# Fitting a nanobody to a clostridial HPr protein

A phenylalanine sits on a β-strand of an HPr family phosphocarrier protein from Clostridium, among polar and nonpolar neighbors. That surface was the target for a nanobody, whose sequence a script varied one candidate at a time.

Target: MIQNYVKINNKTGIHAIPATMITKVAREFEARISMFKSTDYCNACVSTDILSMNLVHGDELLLVAEGYDELQAIEEMKKLIESDFGI

Starting nanobody: QVQLQESGGGLVQPGGSLRLSCSASGSISNMVVMGWYRQALGKQRELVANIFRGGFIEYIDSVKGRFTISRDNAKNMVYLQMNSLKPEDTAVYFCNAIEYDREDYYGYDRYWGQGTQVTVSS

Co-folded model of the target and the binder:
């Protein structure tokens, strides 16, 4: 199990398009990928769960991965989540 | 299915210490995270501390350096050592656990204790 803090840098936060991009990348890994913020958590493979977290610009969350490719999963997911999602 | 039961709450003077215990009815070794939450009167429940299966620990800023979370997988116990208690720490404290859902690959099961009252009188 490996974890890292990530910050939402996208000015519009995590709406439907970023949430879909997150789930698509998360599903490429065998590791289970979870997102934790305060009392909230979700599976990164479920876009409706991501949306329910109401992630906005400036939010910080804990990214957790567990599986044989957990290191690569954390690195790629952090890069994506901290990006502007090309939009 | 796991049942959680807290103990160790009570009335304490400012600057005092308490140790909360959480007993689980089954193995905690499979829990992704176990934690302590608190709810003060008229406020929302907030995270206090989490301990993850991999050994990672997080605290909210207001308790860093005063509180210590630990887990004993052999005894199915989670502890919260609370030192240098302040009136603002007065709340009901809840033990919490999260595990992967056995039937929904993407799902989680969350378990709560009934809570234990901590009162720090000024």
């Amino acid at each position: 199990m490996i974890q890292n803090y990530v910050k939402i840098n996208n000015k519009t936060g995590i709406h439907a398009i970023p949430a879909t991009m997150i789930t698509k990348v998360a599903r490429e890994f065998e590791a289970r990928i979870s997102m934790f913020k305060s009392t909230d958590y979700c599976n990164a493979c479920v876009s409706t769960d991501i949306l329910s977290m109401n992630l906005v610009h400036g939010d910080e969350l804990l990214l957790v991965a567990e599986g044989y490719d957990e290191l690569q999963a954390i690195e790629e997911m952090k890069k994506l989540i901290e990006s502007d999602f090309g939009i | 299915q796991v049942q959680l039961q807290e103990s160790g709450g009570g009335l304490v003077q400012p600057g005092g210490s308490l140790r909360l215990s959480c007993s689980a009815s089954g193995s905690i070794s499979n829990m992704v995270v176990m934690g302590w939450y608190r709810q003060a009167l008229g406020k929302q429940r907030e995270l206090v501390a989490n301990i993850f299966r991999g050994g990672f620990i997080e605290y909210i800023d207001s308790v860093k350096g005063r509180f210590t979370i630990s887990r004993d997988n052999a005894k199915n116990m989670v502890y919260l050592q609370m030192n240098s208690l302040k009136p603002e720490d007065t709340a009901v404290y809840f033990c919490n656990a999260i595990e992967y859902d056995r039937e929904d690959y993407y799902g989680y099961d969350r378990y709560w204790g009934q809570g234990t009252q901590v009162t720090v009188s000024s």

All structures and changes in binding here were computed, not measured. Numbering runs sequentially along each chain, without an antibody scheme.

At the start, the binder's Val33 in CDR1 and Phe52 in CDR2 met that phenylalanine, Phe36, while CDR3 reached across the target's Arg32, Ser34 and Tyr41. Each candidate was built on and compared with the template, the best design so far.

## Candidate 1: Y106H and Y108K

This CDR3 pair scored far below the template. The binder's Tyr106 had rested on target Asn43, Cys45 and Val46, while Tyr108 hydrogen-bonded to target Ser34 and covered Tyr41, Cys42 and Asn43. No reliable pose emerged, and neither replacement could be blamed alone.

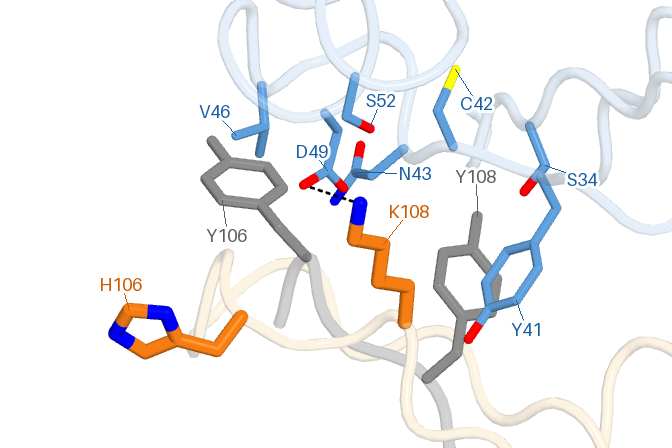
Y106H and Y108K near target Ser34, Tyr41 and Asn43, with old side chains gray, new ones orange and target residues blue. Each close-up shows one of several predicted models, with close polar atoms joined by dashes; only those that persist from model to model count as bonds in the text.

## Candidate 2: Y100D

Y100D ranked far worse. In CDR3, Tyr100 had lain against target Arg32 and hydrogen-bonded to Glu66. Aspartate formed a salt bridge with Arg32, but the Glu66 bond vanished and the binder's Tyr105 stopped packing on Arg32. Charge pairing apparently could not substitute for the ring.

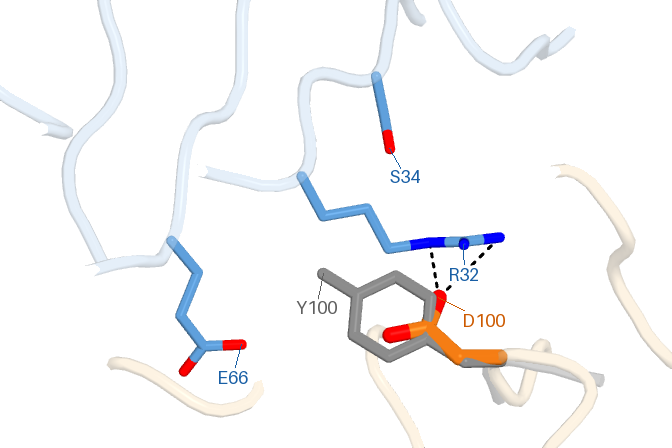
Y100D with target Arg32, Ser34 and Glu66.

## Candidate 3: Y100K and Y105Q

Together, these replacements were far inferior by the score. Both CDR3 tyrosines had leaned on target Arg32, and the variant could not be placed with confidence. Lysine beside arginine may have been repulsive, though its effect was not isolated.

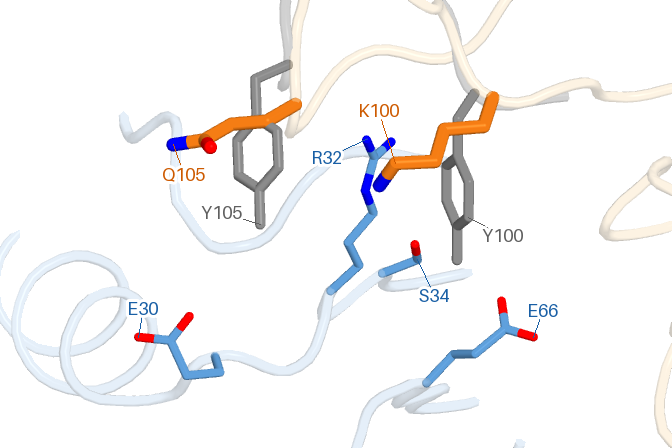
Y100K and Y105Q laid onto the earlier pose, near target Arg32 and Glu66.

## Candidate 4: R53N

R53N in CDR2 scored far below the template. Arg53 had touched target Met1 and formed a salt bridge with Glu66. Short, neutral asparagine cannot make that bridge, a plausible reason why no convincing pose was found.

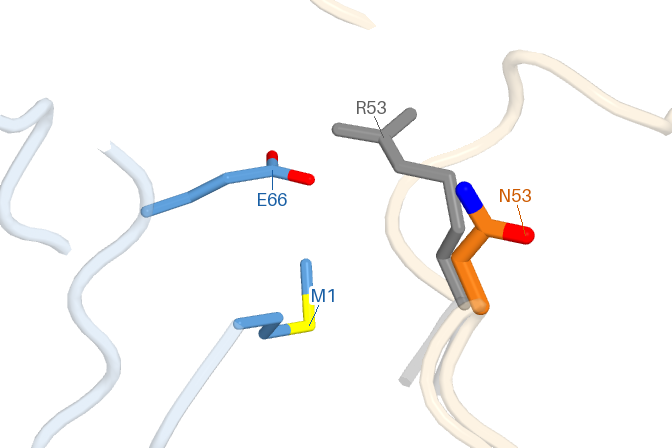
R53N laid onto the earlier pose, beside target Met1 and Glu66.

## Candidate 5: E58L and Y108P

The pair ranked far worse. Leucine could not reproduce the hydrogen bond from CDR2's Glu58 to target Tyr5, and proline removed Tyr108's broad ring while constraining the CDR3 backbone. Either might have mattered, and the pose was too uncertain to tell.

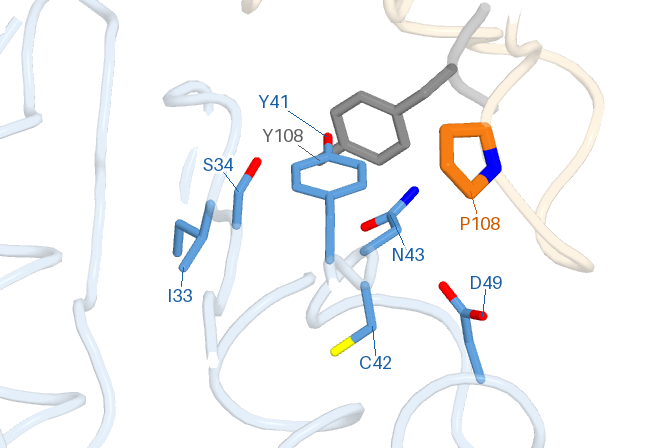
Y108P near target Ser34, Tyr41, Cys42 and Asn43.

## Candidate 6: Y100T

By the score, Y100T was inferior. Threonine still touched target Arg32 but made no bond to Glu66, and the binder's Tyr105 again lost its packing on Arg32. A hydroxyl on so short a side chain probably lacked the reach.

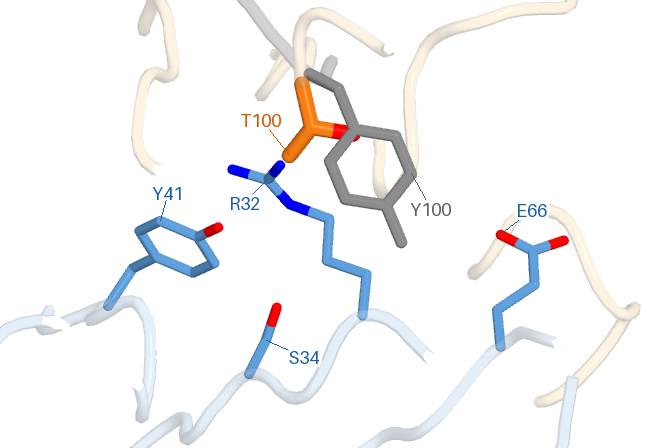
Y100T with target Arg32, Ser34 and Glu66.

## Candidate 7: D109E

D109E scored above the template and replaced it. Neither aspartate nor glutamate at this CDR3 position touched the target steadily, so the contacts did not explain the gain.

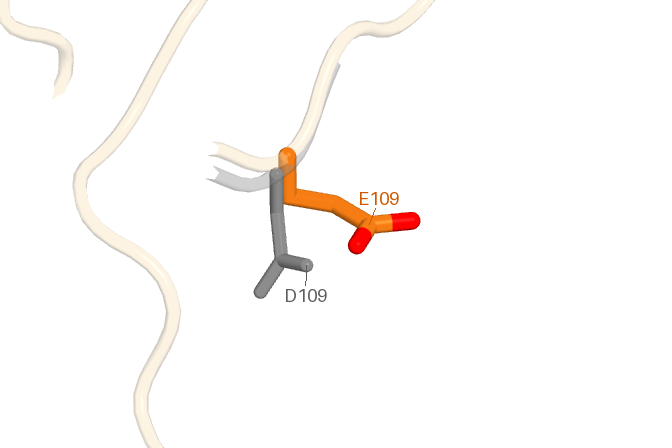
D109E, with no target residue close enough to draw.

## Candidate 8: Y100W

Tryptophan at binder position 100 ranked worse. It packed against target Arg32 and Glu66 and, in place of tyrosine's bond to Glu66, hydrogen-bonded to Ser34 and Tyr41. Meanwhile, the binder's Tyr108 lost its hold on target Ser34, Cys42 and Asn43. The larger ring seemed to gain contacts at its neighbor's expense.

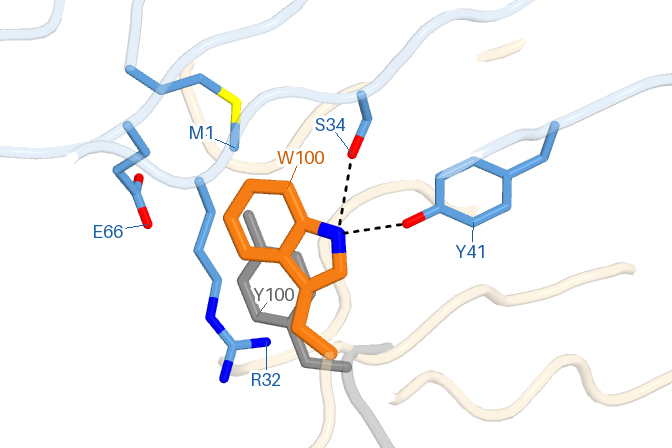
Y100W among target Arg32, Ser34, Tyr41 and Glu66.

## Candidate 9: Y105L

With Y105L, the design scored far below the template. Leucine kept this CDR3 position's backbone hydrogen bond to target Arg32. Elsewhere, however, the binder's Tyr100 lost its bond to target Glu66, and Arg53 left target Met1. The cost may have been indirect.

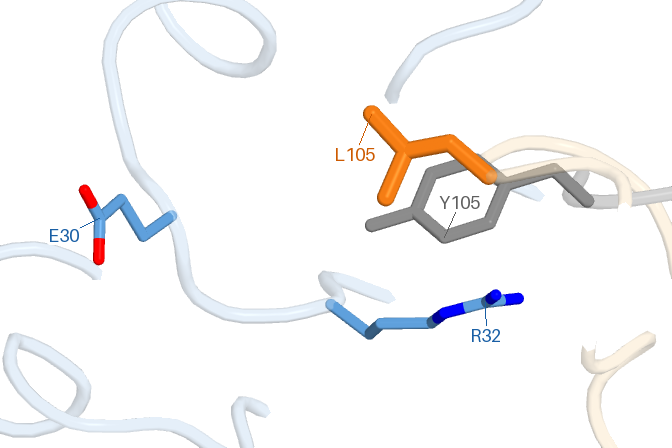
Y105L beside target Glu30 and Arg32.

## Candidate 10: G54L and Y106N

This combination was far inferior by the score. CDR2's Gly54 had only grazed target Met1, while Tyr106 covered target Asn43, Cys45 and Val46. No trustworthy pose resulted, leaving open whether added bulk or the missing ring was responsible.

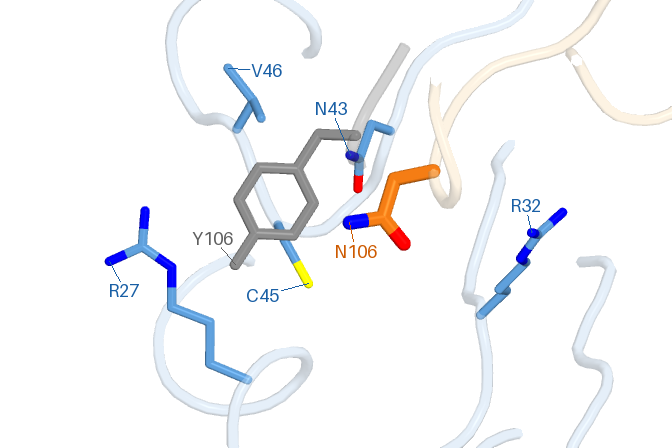
Y106N near target Asn43, Cys45 and Val46.

## Candidate 11: V32I and G54S

These two ranked better and joined D109E in the template. Both positions had merely brushed target Met1. In CDR1, Ile32 now also grazed target Phe36, while CDR2's Ser54 packed against Met1 and hydrogen-bonded to Gln3. The binder's Tyr108 also gained a bond to the backbone of target Cys42. Serine's hydroxyl suited the glutamine amide, but the credit belonged to the pair.

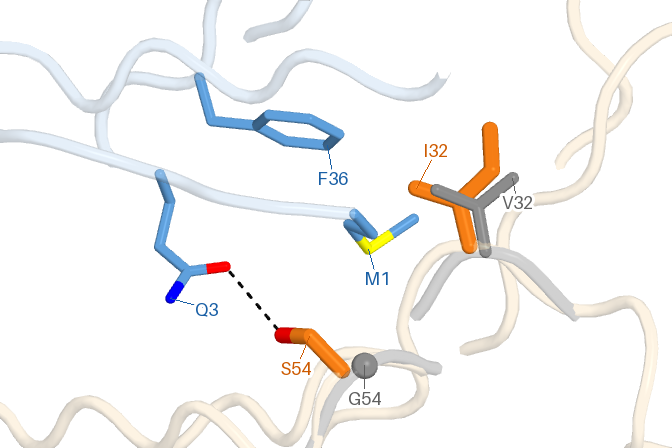
V32I and G54S with target Met1, Gln3 and Phe36.

## Candidate 12: R110I

R110I ranked far worse. Arg110 in CDR3 had lain on target Tyr41 and hydrogen-bonded to the backbone of Thr39. Isoleucine kept only the packing, and the binder's Tyr100 lost its bond to target Glu66. The position appeared to need a long hydrogen-bond donor.

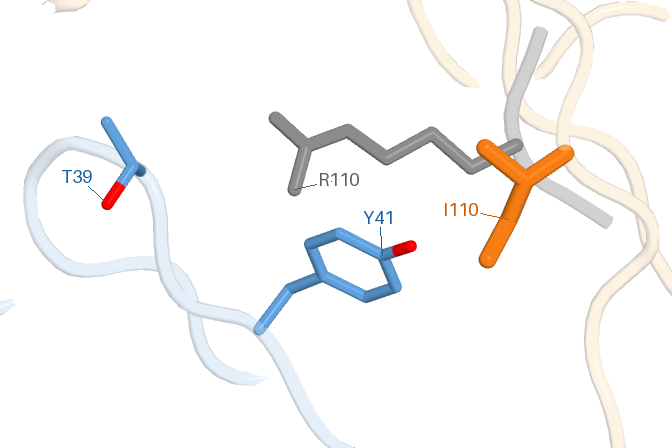
R110I beside target Thr39 and Tyr41.

## Candidate 13: E58I

E58I scored below the template. In this comparison, glutamate and isoleucine alike made only glancing contact with target Tyr5 and Leu62. Further away, the binder's Tyr108 lost its bond to the backbone of target Cys42, but the local contacts offered no clear explanation.

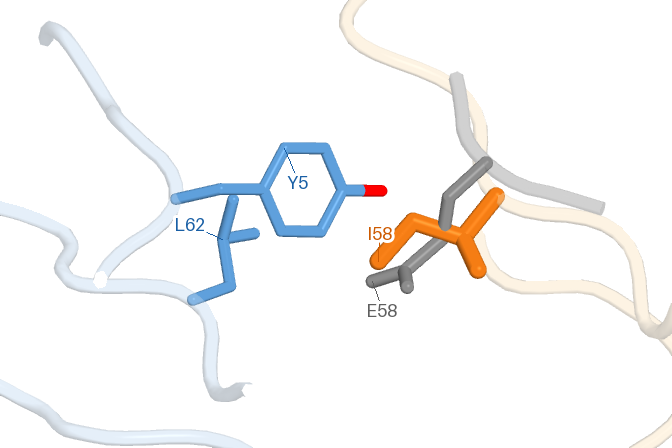
E58I near target Tyr5 and Leu62.

## Candidate 14: Y108M

Y108M was superior by the score and was carried forward. Methionine gave up tyrosine's hydrogen bonds but still packed on target Ser34, Tyr41, Cys42 and Asn43. The binder's Tyr100 switched from target Glu66 to bonds with Ser34 and the Arg32 backbone. A flexible, nonpolar chain may have filled the patch while leaving Ser34 free for Tyr100.

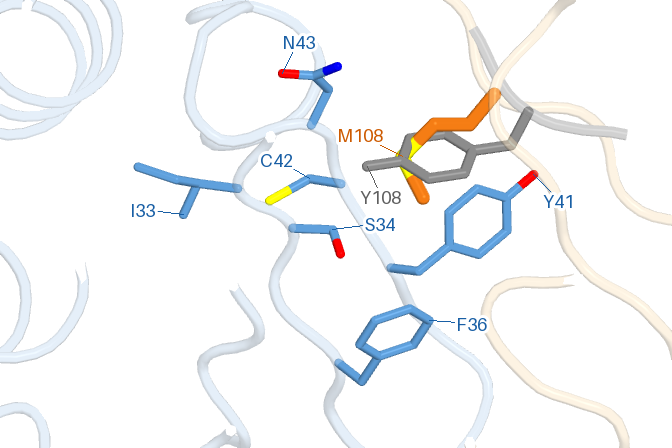
Y108M against target Ser34, Tyr41, Cys42 and Asn43.

## Candidate 15: Y100G

Glycine at binder position 100 scored far below the new template. Tyrosine's packing and hydrogen bonds with target Arg32 and Ser34 all disappeared. Taken with aspartate, threonine and tryptophan, this suggested that tyrosine's size and polar tip both mattered.

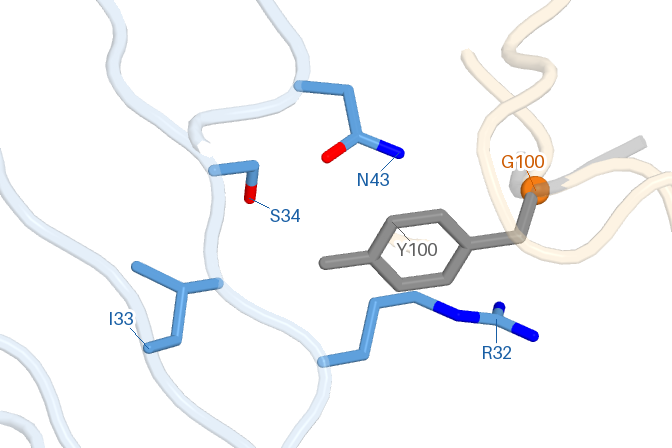
Y100G near target Arg32 and Ser34.

## Candidate 16: F52P

F52P in CDR2 was far inferior by the score. Phe52 had covered target Phe36, Leu62 and Val64, whereas proline reached only Leu62. The pose shifted, adding backbone bonds to target Gln3 but breaking the salt bridge from binder Arg53 to target Glu66. The ring had probably anchored the loop on this hydrophobic patch.

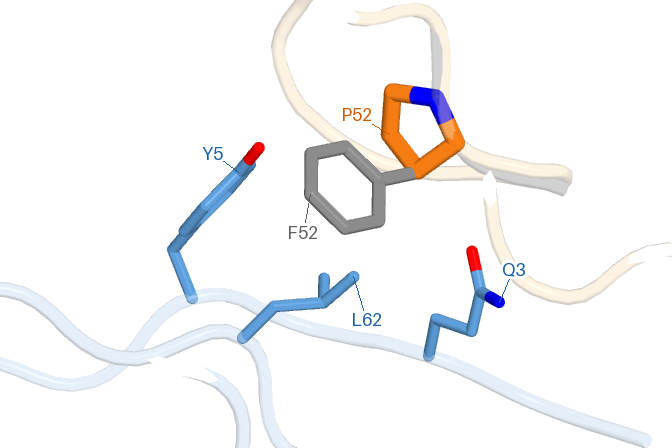
F52P near target Gln3, Tyr5 and Leu62, with the old binder laid onto the new pose.

## Candidate 17: E58R

Arginine at binder position 58 ranked worse. In this template, Glu58 hydrogen-bonded to target Tyr5, while arginine lay against Leu62 instead. A carboxylate may suit the tyrosine hydroxyl better, although that bond was not seen in every model.

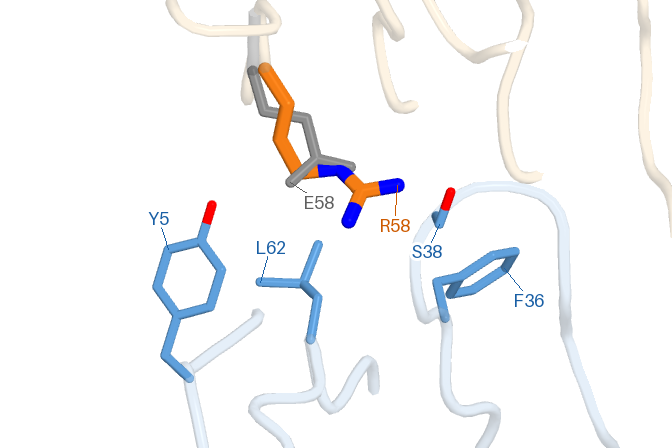
E58R with target Tyr5 and Leu62.

## Candidate 18: R53K and Y105K

The two lysines scored about level with the template, which was kept. Lys53 preserved the salt bridge to target Glu66 and the contact with Met1. Lys105 only skimmed target Arg32, where tyrosine had packed. Positive charge seemed sufficient at position 53, though the two effects could have offset each other.

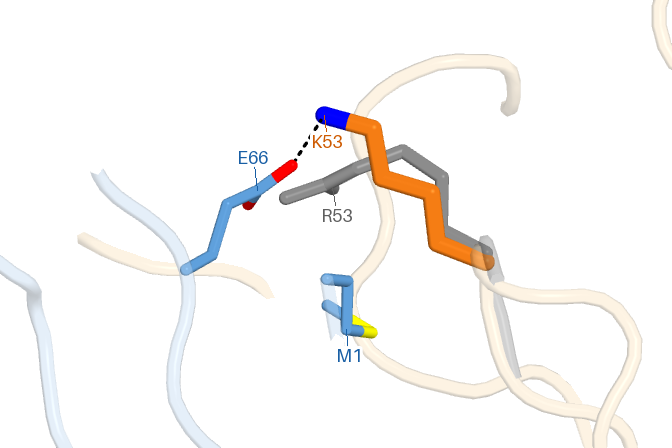
R53K beside target Met1 and Glu66.

## The resulting design

The best design was candidate 14, carrying V32I, G54S, Y108M and D109E. It ranked far better than the start, and its interface was predicted with confidence.

Final nanobody: QVQLQESGGGLVQPGGSLRLSCSASGSISNMIVMGWYRQALGKQRELVANIFRSGFIEYIDSVKGRFTISRDNAKNMVYLQMNSLKPEDTAVYFCNAIEYDREDYYGMERYWGQGTQVTVSS

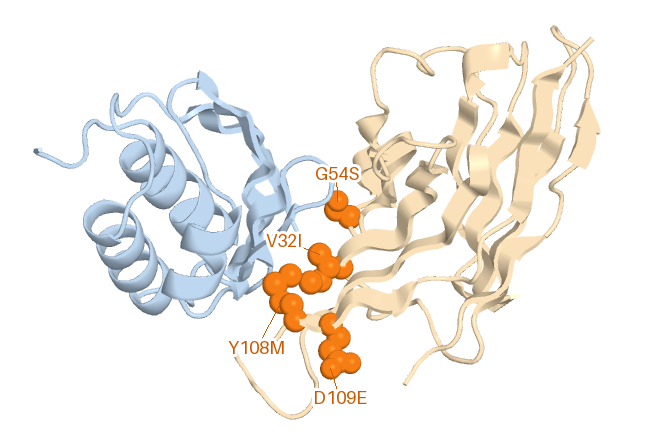
The final complex, with the target pale blue, the binder pale orange and side chains differing from the start as orange spheres.

## What this target wants

In CDR2, the predictions favored aromatic Phe52 over the target's Phe36, Leu62 and Val64, a long positive side chain at 53 facing target Glu66, and glutamate at 58 near target Tyr5. Small, polar Ser54 and CDR1's Ile32 were favored as a pair around target Met1.

In CDR3, they favored tyrosine at 100 against target Arg32 and Ser34, flexible methionine at 108 over target Tyr41 to Asn43, and arginine at 110 reaching the backbone of target Thr39. Glu109 was preferred without a steady contact. Tyr106 covered target Cys45 and Val46, but was never replaced alone.

The computed results argued against shrinking or enlarging the binder's Tyr100, and against proline at 52, asparagine at 53, isoleucine or arginine at 58, leucine at 105 and isoleucine at 110. A new salt bridge or hydrogen bond did not ensure better predicted binding when neighboring contacts were lost.